The target is a flavodoxin domain-containing protein from Bacillaceae.

Target sequence: MKALILYASASATKNTKEIARLIFEEMQASGIETDCFSIREFDELEAIKNYDIVVVGTYSWGNGRIPRQMRRLAEYFEENPDKTLVTGVFGSGDTFYPKFCGAVDEFKALLADKTNLAVTLKVELFPQERDIAKMGKFVELLKARCQSL

Starting antibody Fv, numbered sequentially along each chain: VH: DVQLQESGPSLVKPSQTLSLTCSVTGDSIINGYNSWIRKFPGNRLEYMGYVDGDGETVYNPSLKSRISITRDTSKNQYYLDLNSVTTEDTATYYCANNGLAYWGQGTLVTVSA VL: DIVLTQSPATLSVTPGNSVSLSCRASQSVSDYLHWYQQKSHESPRLLIKYASTRLSGIPSRFRGRGRGTRFRLSINSVETEDFGMYFCQQDKRDHDTFGGGTKLEIK

Predicted complex (target, then binder):
Amino acid sequence: MKALILYASASATKNTKEIARLIFEEMQASGIETDCFSIREFDELEAIKNYDIVVVGTYSWGNGRIPRQMRRLAEYFEENPDKTLVTGVFGSGDTFYPKFCGAVDEFKALLADKTNLAVTLKVELFPQERDIAKMGKFVELLKARCQSL
Amino acid sequence: DVQLQESGPSLVKPSQTLSLTCSVTGDSIINGYNSWIRKFPGNRLEYMGYVDGDGETVYNPSLKSRISITRDTSKNQYYLDLNSVTTEDTATYYCANNGLAYWGQGTLVTVSA
Amino acid sequence: DIVLTQSPATLSVTPGNSVSLSCRASQSVSDYLHWYQQKSHESPRLLIKYASTRLSGIPSRFRGRGRGTRFRLSINSVETEDFGMYFCQQDKRDHDTFGGGTKLEIK
């Protein structure tokens, strides 16, 4: 099985990028061949069809909406439903804002409707030791879903 | 408290490059999209493009051959260069960020021989 | 380009009355549509983001509605400080576009 991680990050602290890195390491440790790209590096979205697992990483700003960088990816899933594709969503947010990780919730609703969504993970700001433990479970759930078909 | 201020020449000759600076205080430009917008005589607004916190750009296609938006994170500034200007580029130029929630006060640039 | 068409071009109103401004998109923008006010010699001011969410400090008499291709900005009980230009703007993806504006003026 082959996995793809696509993420967007917007701040100097790179919270979403760090979460993507940790999940990538966990997938490799679990024996899953994995590619990991910033959404800006992934030009041709049709290449998503080459993967068994796709993981979406997004940040959320103030009102909890899908950020501009990720909107073309959201449109791709709207237009290309595939219930055989196992998906996951992760992201970072700031509880200071009313809609903590609202972009994760928006992608969750989309991917649950259009794909075989297995798991979501919300992290407050920079990932901590308690969040790292959840990343092992996140990958385990993706792998199990893909194996069950 | 986020504040933006445009600076640069108020008069540019045709065929030259219009160059403007946006100085930002109260937040770092690495935390979002840093945009340029212009307002023509007759109250028409045109979005010109942005540079984000990672240095990636998106430009209005009508300007793509002539526009460059850059930044200097150490100065917390971002810049507009518009090449080969004509009198049709006469406008008030604004910088804006955070989903266009914060705007500079604008600077009128006249392109005239 | 996504074209935003605002109507009417000019709206004359007596203070205290209510008005509704229209913005139509040439293709769906979902709710990625935003409303701005611009008074003479001032910068644009964001009033409503994502079709219906007022920014902090914006009076409740301003109300946005719509999704897809049809949007409205309502101002209940117009006050004298409300006169000026109103613009819609979309940022669904690619580059933003603005509508041509509606001038709200005293009747």

All structures and binding effects described here are computed, and none has been tested experimentally.

The first mutant, VL R93G, removes a CDR-L3 arginine that forms a salt bridge with target Glu75. Its predicted binding is probably indistinguishable from that of the starting design, which stays as the baseline. Glycine makes no steady contact, so this ion pair seems to contribute little.

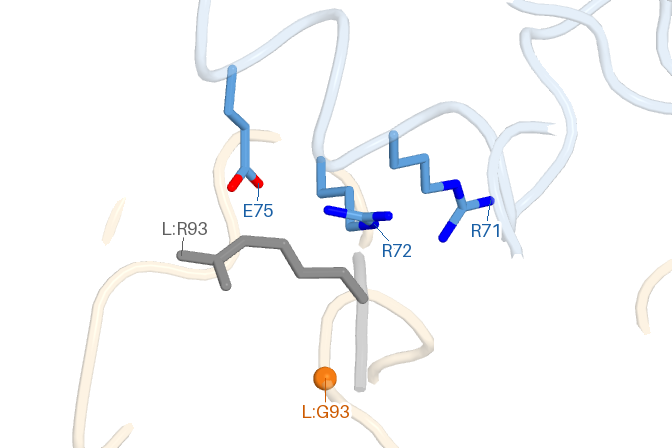
VL R93G near target Arg71, Arg72 and Glu75, with the old side chain in gray, the new one in orange and target residues in blue. The close-ups each come from a single predicted structure, whose polar contacts are dashed; only those that persist from model to model count as bonds in the text.

In VH Y33H + D54L, the original Tyr33 hydrogen-bonds to target Tyr59 and lies against Trp61 and Arg68, while Asp54 pairs with target Lys14 and Arg40. Predicted binding is lower, and the complex has no reliable arrangement. Shrinking the ring and removing a charge beside two basic residues could each be responsible.

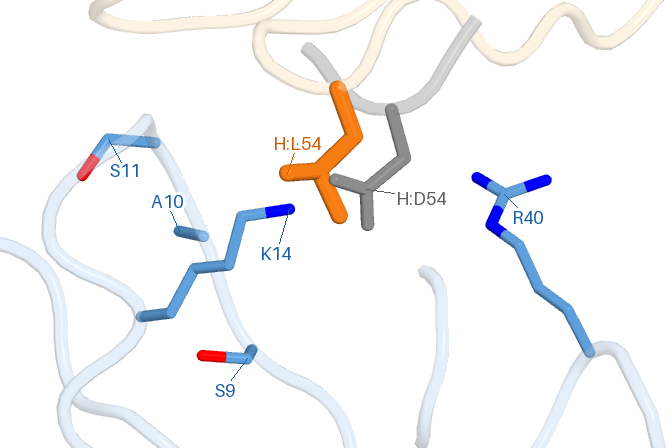
VH D54L with target Ser11, Lys14 and Arg40.

VH Y50Q + VL R93A replaces a tyrosine resting on target Arg68 and the arginine paired with target Glu75. The mutant is expected to underperform the baseline and cannot be placed with confidence. Since VL Arg93 tolerated glycine, suspicion falls on losing the aromatic ring, although that replacement is not tested alone.

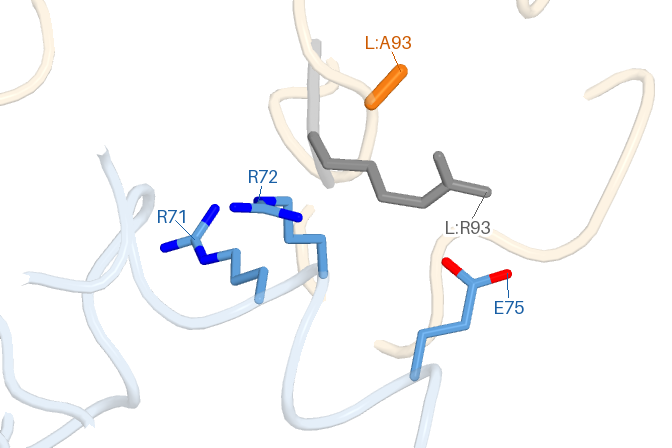
VL R93A, laid onto the baseline pose, with target Arg71, Arg72 and Glu75.

VL Tyr32 leans on target Arg71, and VL Asp96 forms a salt bridge with target Arg68. Given VL Y32H + D96E, the binder is predicted to bind worse. Its position becomes uncertain. Histidine offers a smaller face to the arginine, and glutamate keeps the charge but extends it by one carbon, so either might spoil the fit.

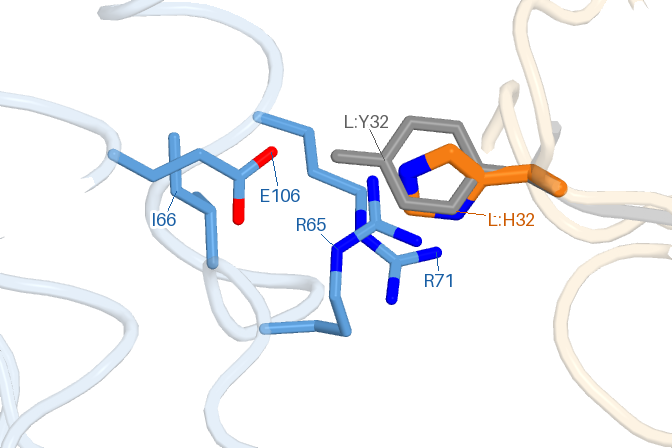
VL Y32H, laid onto the baseline pose, with target Arg65, Arg71 and Glu106.

VH Y33W + VL Y50L changes the tyrosine among target Tyr59, Trp61 and Arg68, together with another that covers target Arg65. According to the prediction, the pair makes the binder worse at holding the target. No dependable binding mode emerges. Tryptophan is bulkier and lacks the hydroxyl, while leucine cannot offer arginine an aromatic face, and the two effects cannot be separated.

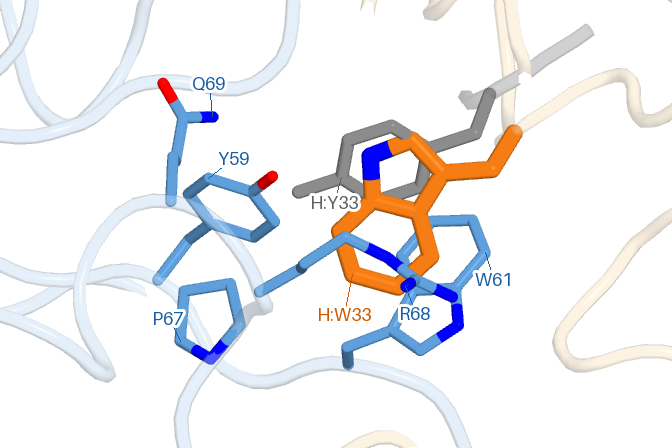
VH Y33W with target Tyr59, Trp61, Arg68 and Gln69.

VH N31V + VL D96N alters an asparagine that only grazes target Ser11 and Trp61, and the aspartate paired with target Arg68. From what the model says, this likely diminishes binding, and the docking is again uncertain. Valine has no hydrogen-bonding side chain, and asparagine cannot make a salt bridge. Either loss could matter.

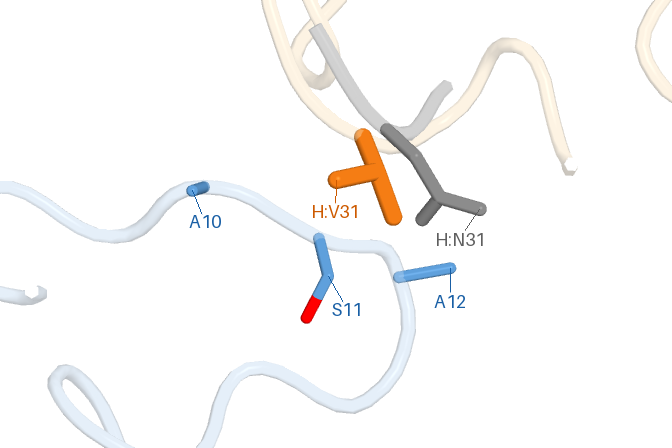
VH N31V with target Ala10, Ser11 and Ala12.

VH N31D + N98P changes the same lightly engaged asparagine and a CDR-H3 residue with no steady target contact. This mutant is predicted to be far tighter and becomes the baseline. Asp31 sits against target Ala10 and hydrogen-bonds to the backbone of Ser11 and Ala12, while Pro98 brushes target Trp61. VH Asp54 gains a hydrogen bond to target Ser11, and VH Tyr33 loses its bond to target Tyr59. A carboxylate is a good acceptor for a loop's backbone NH groups, and proline may stiffen CDR-H3, but this mutant cannot divide the credit.

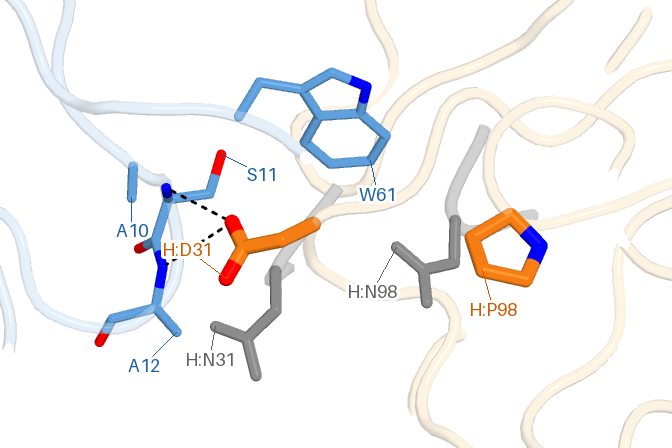
VH N31D + N98P with target Ala10, Ser11, Ala12 and Trp61.

VH D54S replaces an aspartate that now hydrogen-bonds to target Ser11 and pairs with Arg40. Computed binding is much lower, with no trustworthy pose. Serine is polar but short and neutral, so this basic patch probably needs the carboxylate. That would also fit the earlier mutant containing leucine here.

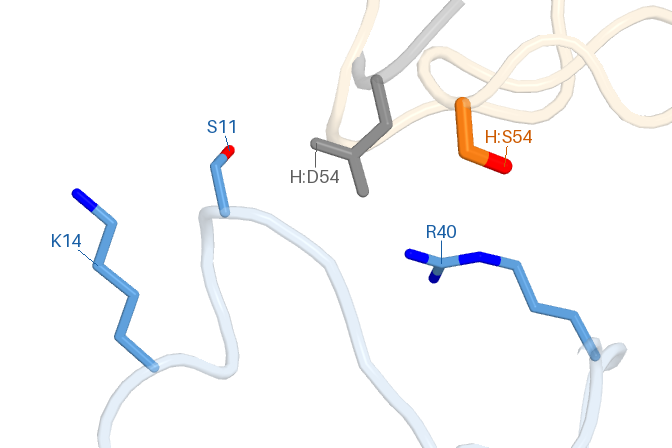
VH D54S with target Ser11, Lys14 and Arg40.

VH Y33F removes just the hydroxyl from a tyrosine that contacts target Trp61 and Arg68 and hydrogen-bonds to the Arg68 backbone. The mutant is predicted to underperform the baseline by a wide margin, and its placement is unresolved. Evidently a ring is not enough. Together with the histidine and tryptophan mutants, this suggests a need for a hydroxyl at tyrosine's particular reach.

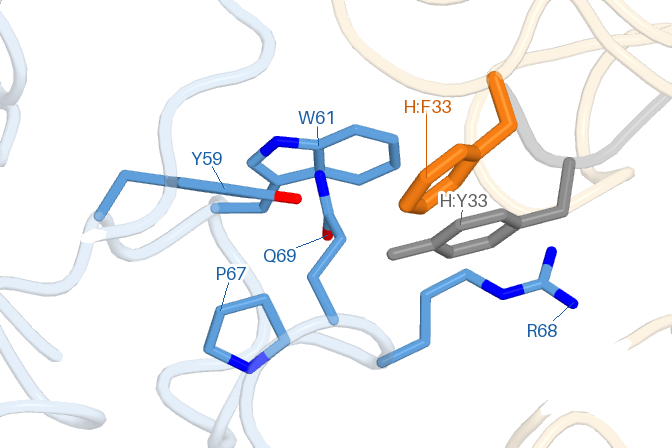
VH Y33F with target Tyr59, Trp61, Arg68 and Gln69.

VH Ala101, in CDR-H3, has no steady contact with the target. Given VH A101E, the binder is predicted to bind better, and the replacement is carried forward. Glutamate makes no steady contact either, though VH Tyr33 recovers its hydrogen bond to target Tyr59. The contacts do not really explain the gain, which may reflect loop conformation or long-range attraction to a basic surface.

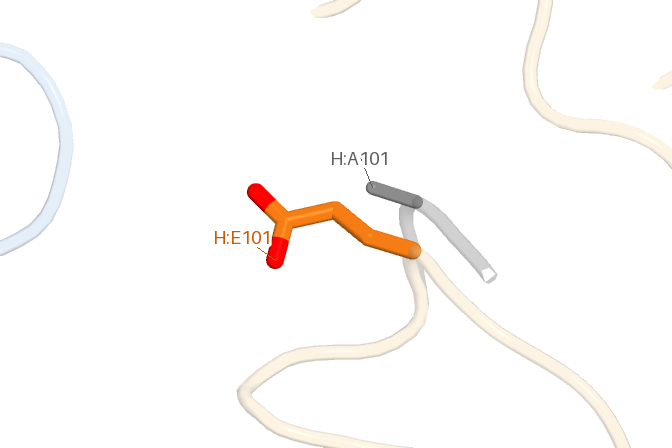
VH A101E, with no target residue close enough to be drawn.

In VH E56T + VL D91W, the original Glu56 lies along target Arg40, while Asp91 holds target Arg71 through a salt bridge and a backbone hydrogen bond. According to the prediction, the mutant is much worse at holding the target. The model cannot settle on a complex. Two negative charges disappear beside arginines, and tryptophan adds considerable bulk, so there are several plausible causes.

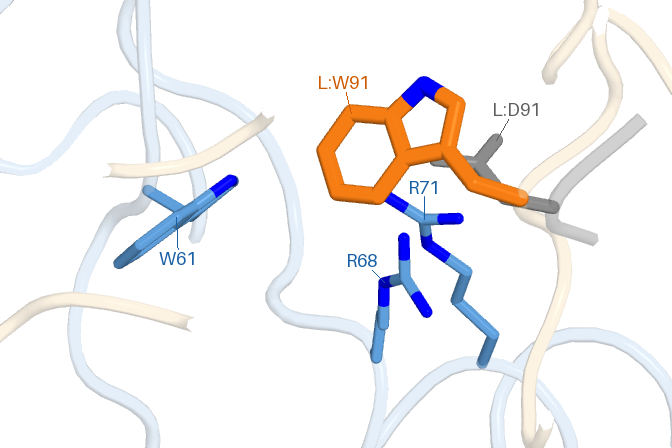
VL D91W with target Trp61, Arg68 and Arg71.

VL K92M + D94G replaces a lysine lying against target Glu75 and an aspartate that by now only skims target Arg68. From what the model says, this likely enhances binding, and the mutant becomes the baseline. Met92 rests on target Arg71, while Gly94 has no steady contact. VL Asp91 gains packing and a salt bridge with target Arg68, and VH Asp31 adds a backbone hydrogen bond to target Trp61. A neutral chain may suit Arg71 better than lysine does, and glycine may let CDR-L3 settle closer, though neither is tested alone.

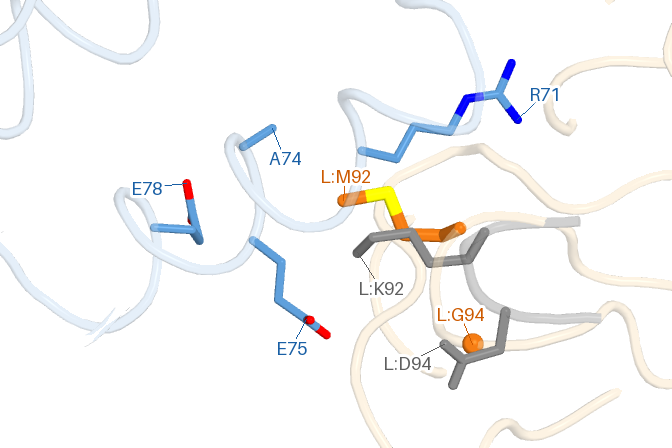
VL K92M + D94G with target Arg71, Ala74, Glu75 and Glu78.

VH I30V trims a methyl group from the isoleucine touching target Ser11 and Ala12. Modeled binding is probably indistinguishable from that of the baseline, which is kept. Valine touches the same two residues, so the extra carbon appears unnecessary.

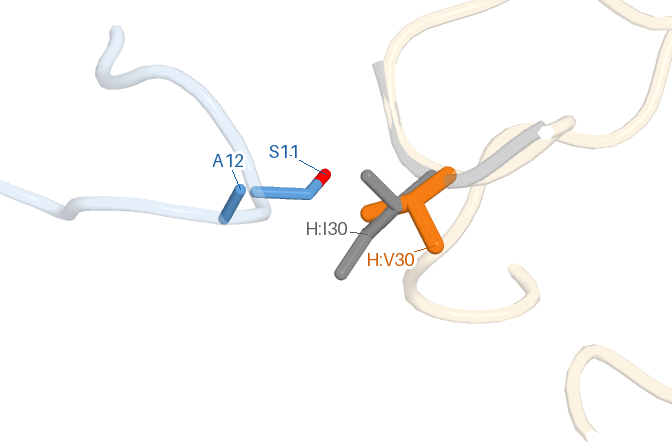
VH I30V with target Ser11 and Ala12.

VH I30Y puts an aromatic ring in place of that isoleucine against target Ser11 and Ala12. Predicted binding is lower. Both contacts persist, and VL Tyr32 even gains one with target Glu106, so the contacts do not account for the decline. Perhaps this loop accommodates a compact aliphatic group more easily than a large ring.

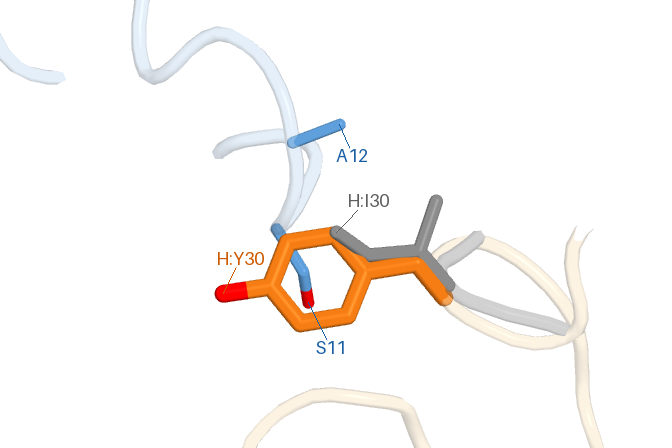
VH I30Y with target Ser11 and Ala12.

VH D31N restores asparagine where aspartate hydrogen-bonds to the backbone of target Ser11 and Ala12 and, through its own backbone, to target Trp61. The mutant is expected to underperform the baseline. The Trp61 bond survives, but both bonds to the Ser11 and Ala12 backbone vanish, and VH Ile30 loses touch with target Ser11. This isolates a contribution from Asp31, probably because its charged oxygens accept hydrogen bonds better than an amide does.

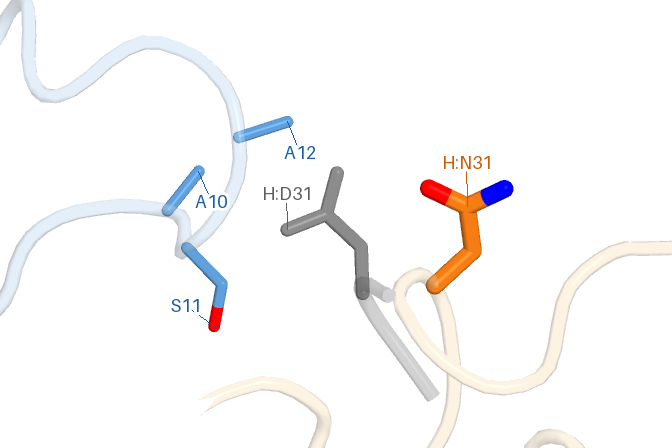
VH D31N with target Ala10, Ser11 and Ala12.

The best design carries VH N31D + N98P + A101E and VL K92M + D94G. It is predicted to bind far better than the starting antibody, with a confidently modeled interface.

Final sequence: VH: DVQLQESGPSLVKPSQTLSLTCSVTGDSIIDGYNSWIRKFPGNRLEYMGYVDGDGETVYNPSLKSRISITRDTSKNQYYLDLNSVTTEDTATYYCANPGLEYWGQGTLVTVSA VL: DIVLTQSPATLSVTPGNSVSLSCRASQSVSDYLHWYQQKSHESPRLLIKYASTRLSGIPSRFRGRGRGTRFRLSINSVETEDFGMYFCQQDMRGHDTFGGGTKLEIK

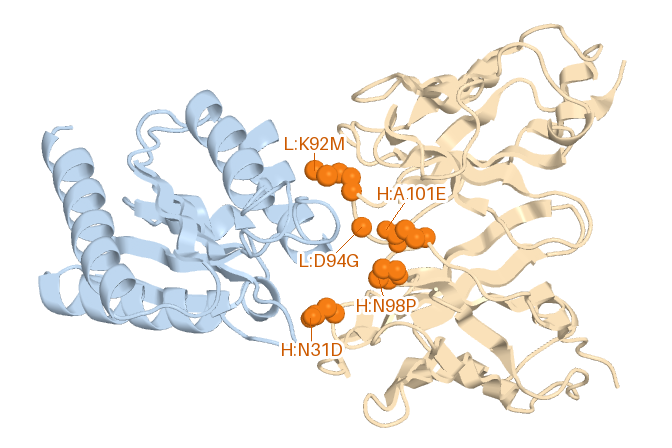
The final complex, with the target in pale blue, the binder in pale orange and the side chains that differ from the start as orange spheres.

For this target, the predictions favor well-placed carboxylates and tyrosines on a largely basic surface. The clearest preferences are aspartate at VH 31 for the backbone of target Ser11 and Ala12, aspartate at VH 54 among target Ser11, Lys14 and Arg40, and tyrosine at VH 33, with its ring against target Trp61 and Arg68 and its hydroxyl free to hydrogen-bond. At VH 30, isoleucine or valine will do.

With less certain individual credit, they favor keeping VL Asp91 and Asp96 for target Arg68 and Arg71, VH Asp52 and Glu56 for target Arg40, and VL Asp31, Tyr32 and Tyr50 around target Arg65. VH Tyr50 is also best left alone. VH Pro98 and the VL Met92 and Gly94 pair are worth retaining, as is VH Glu101, which appears to help indirectly, whereas the salt bridge from VL Arg93 looks dispensable. The changes to avoid are neutralizing the central aspartates, exchanging the interface tyrosines even for similar rings, and putting a bulky aromatic at VH 30.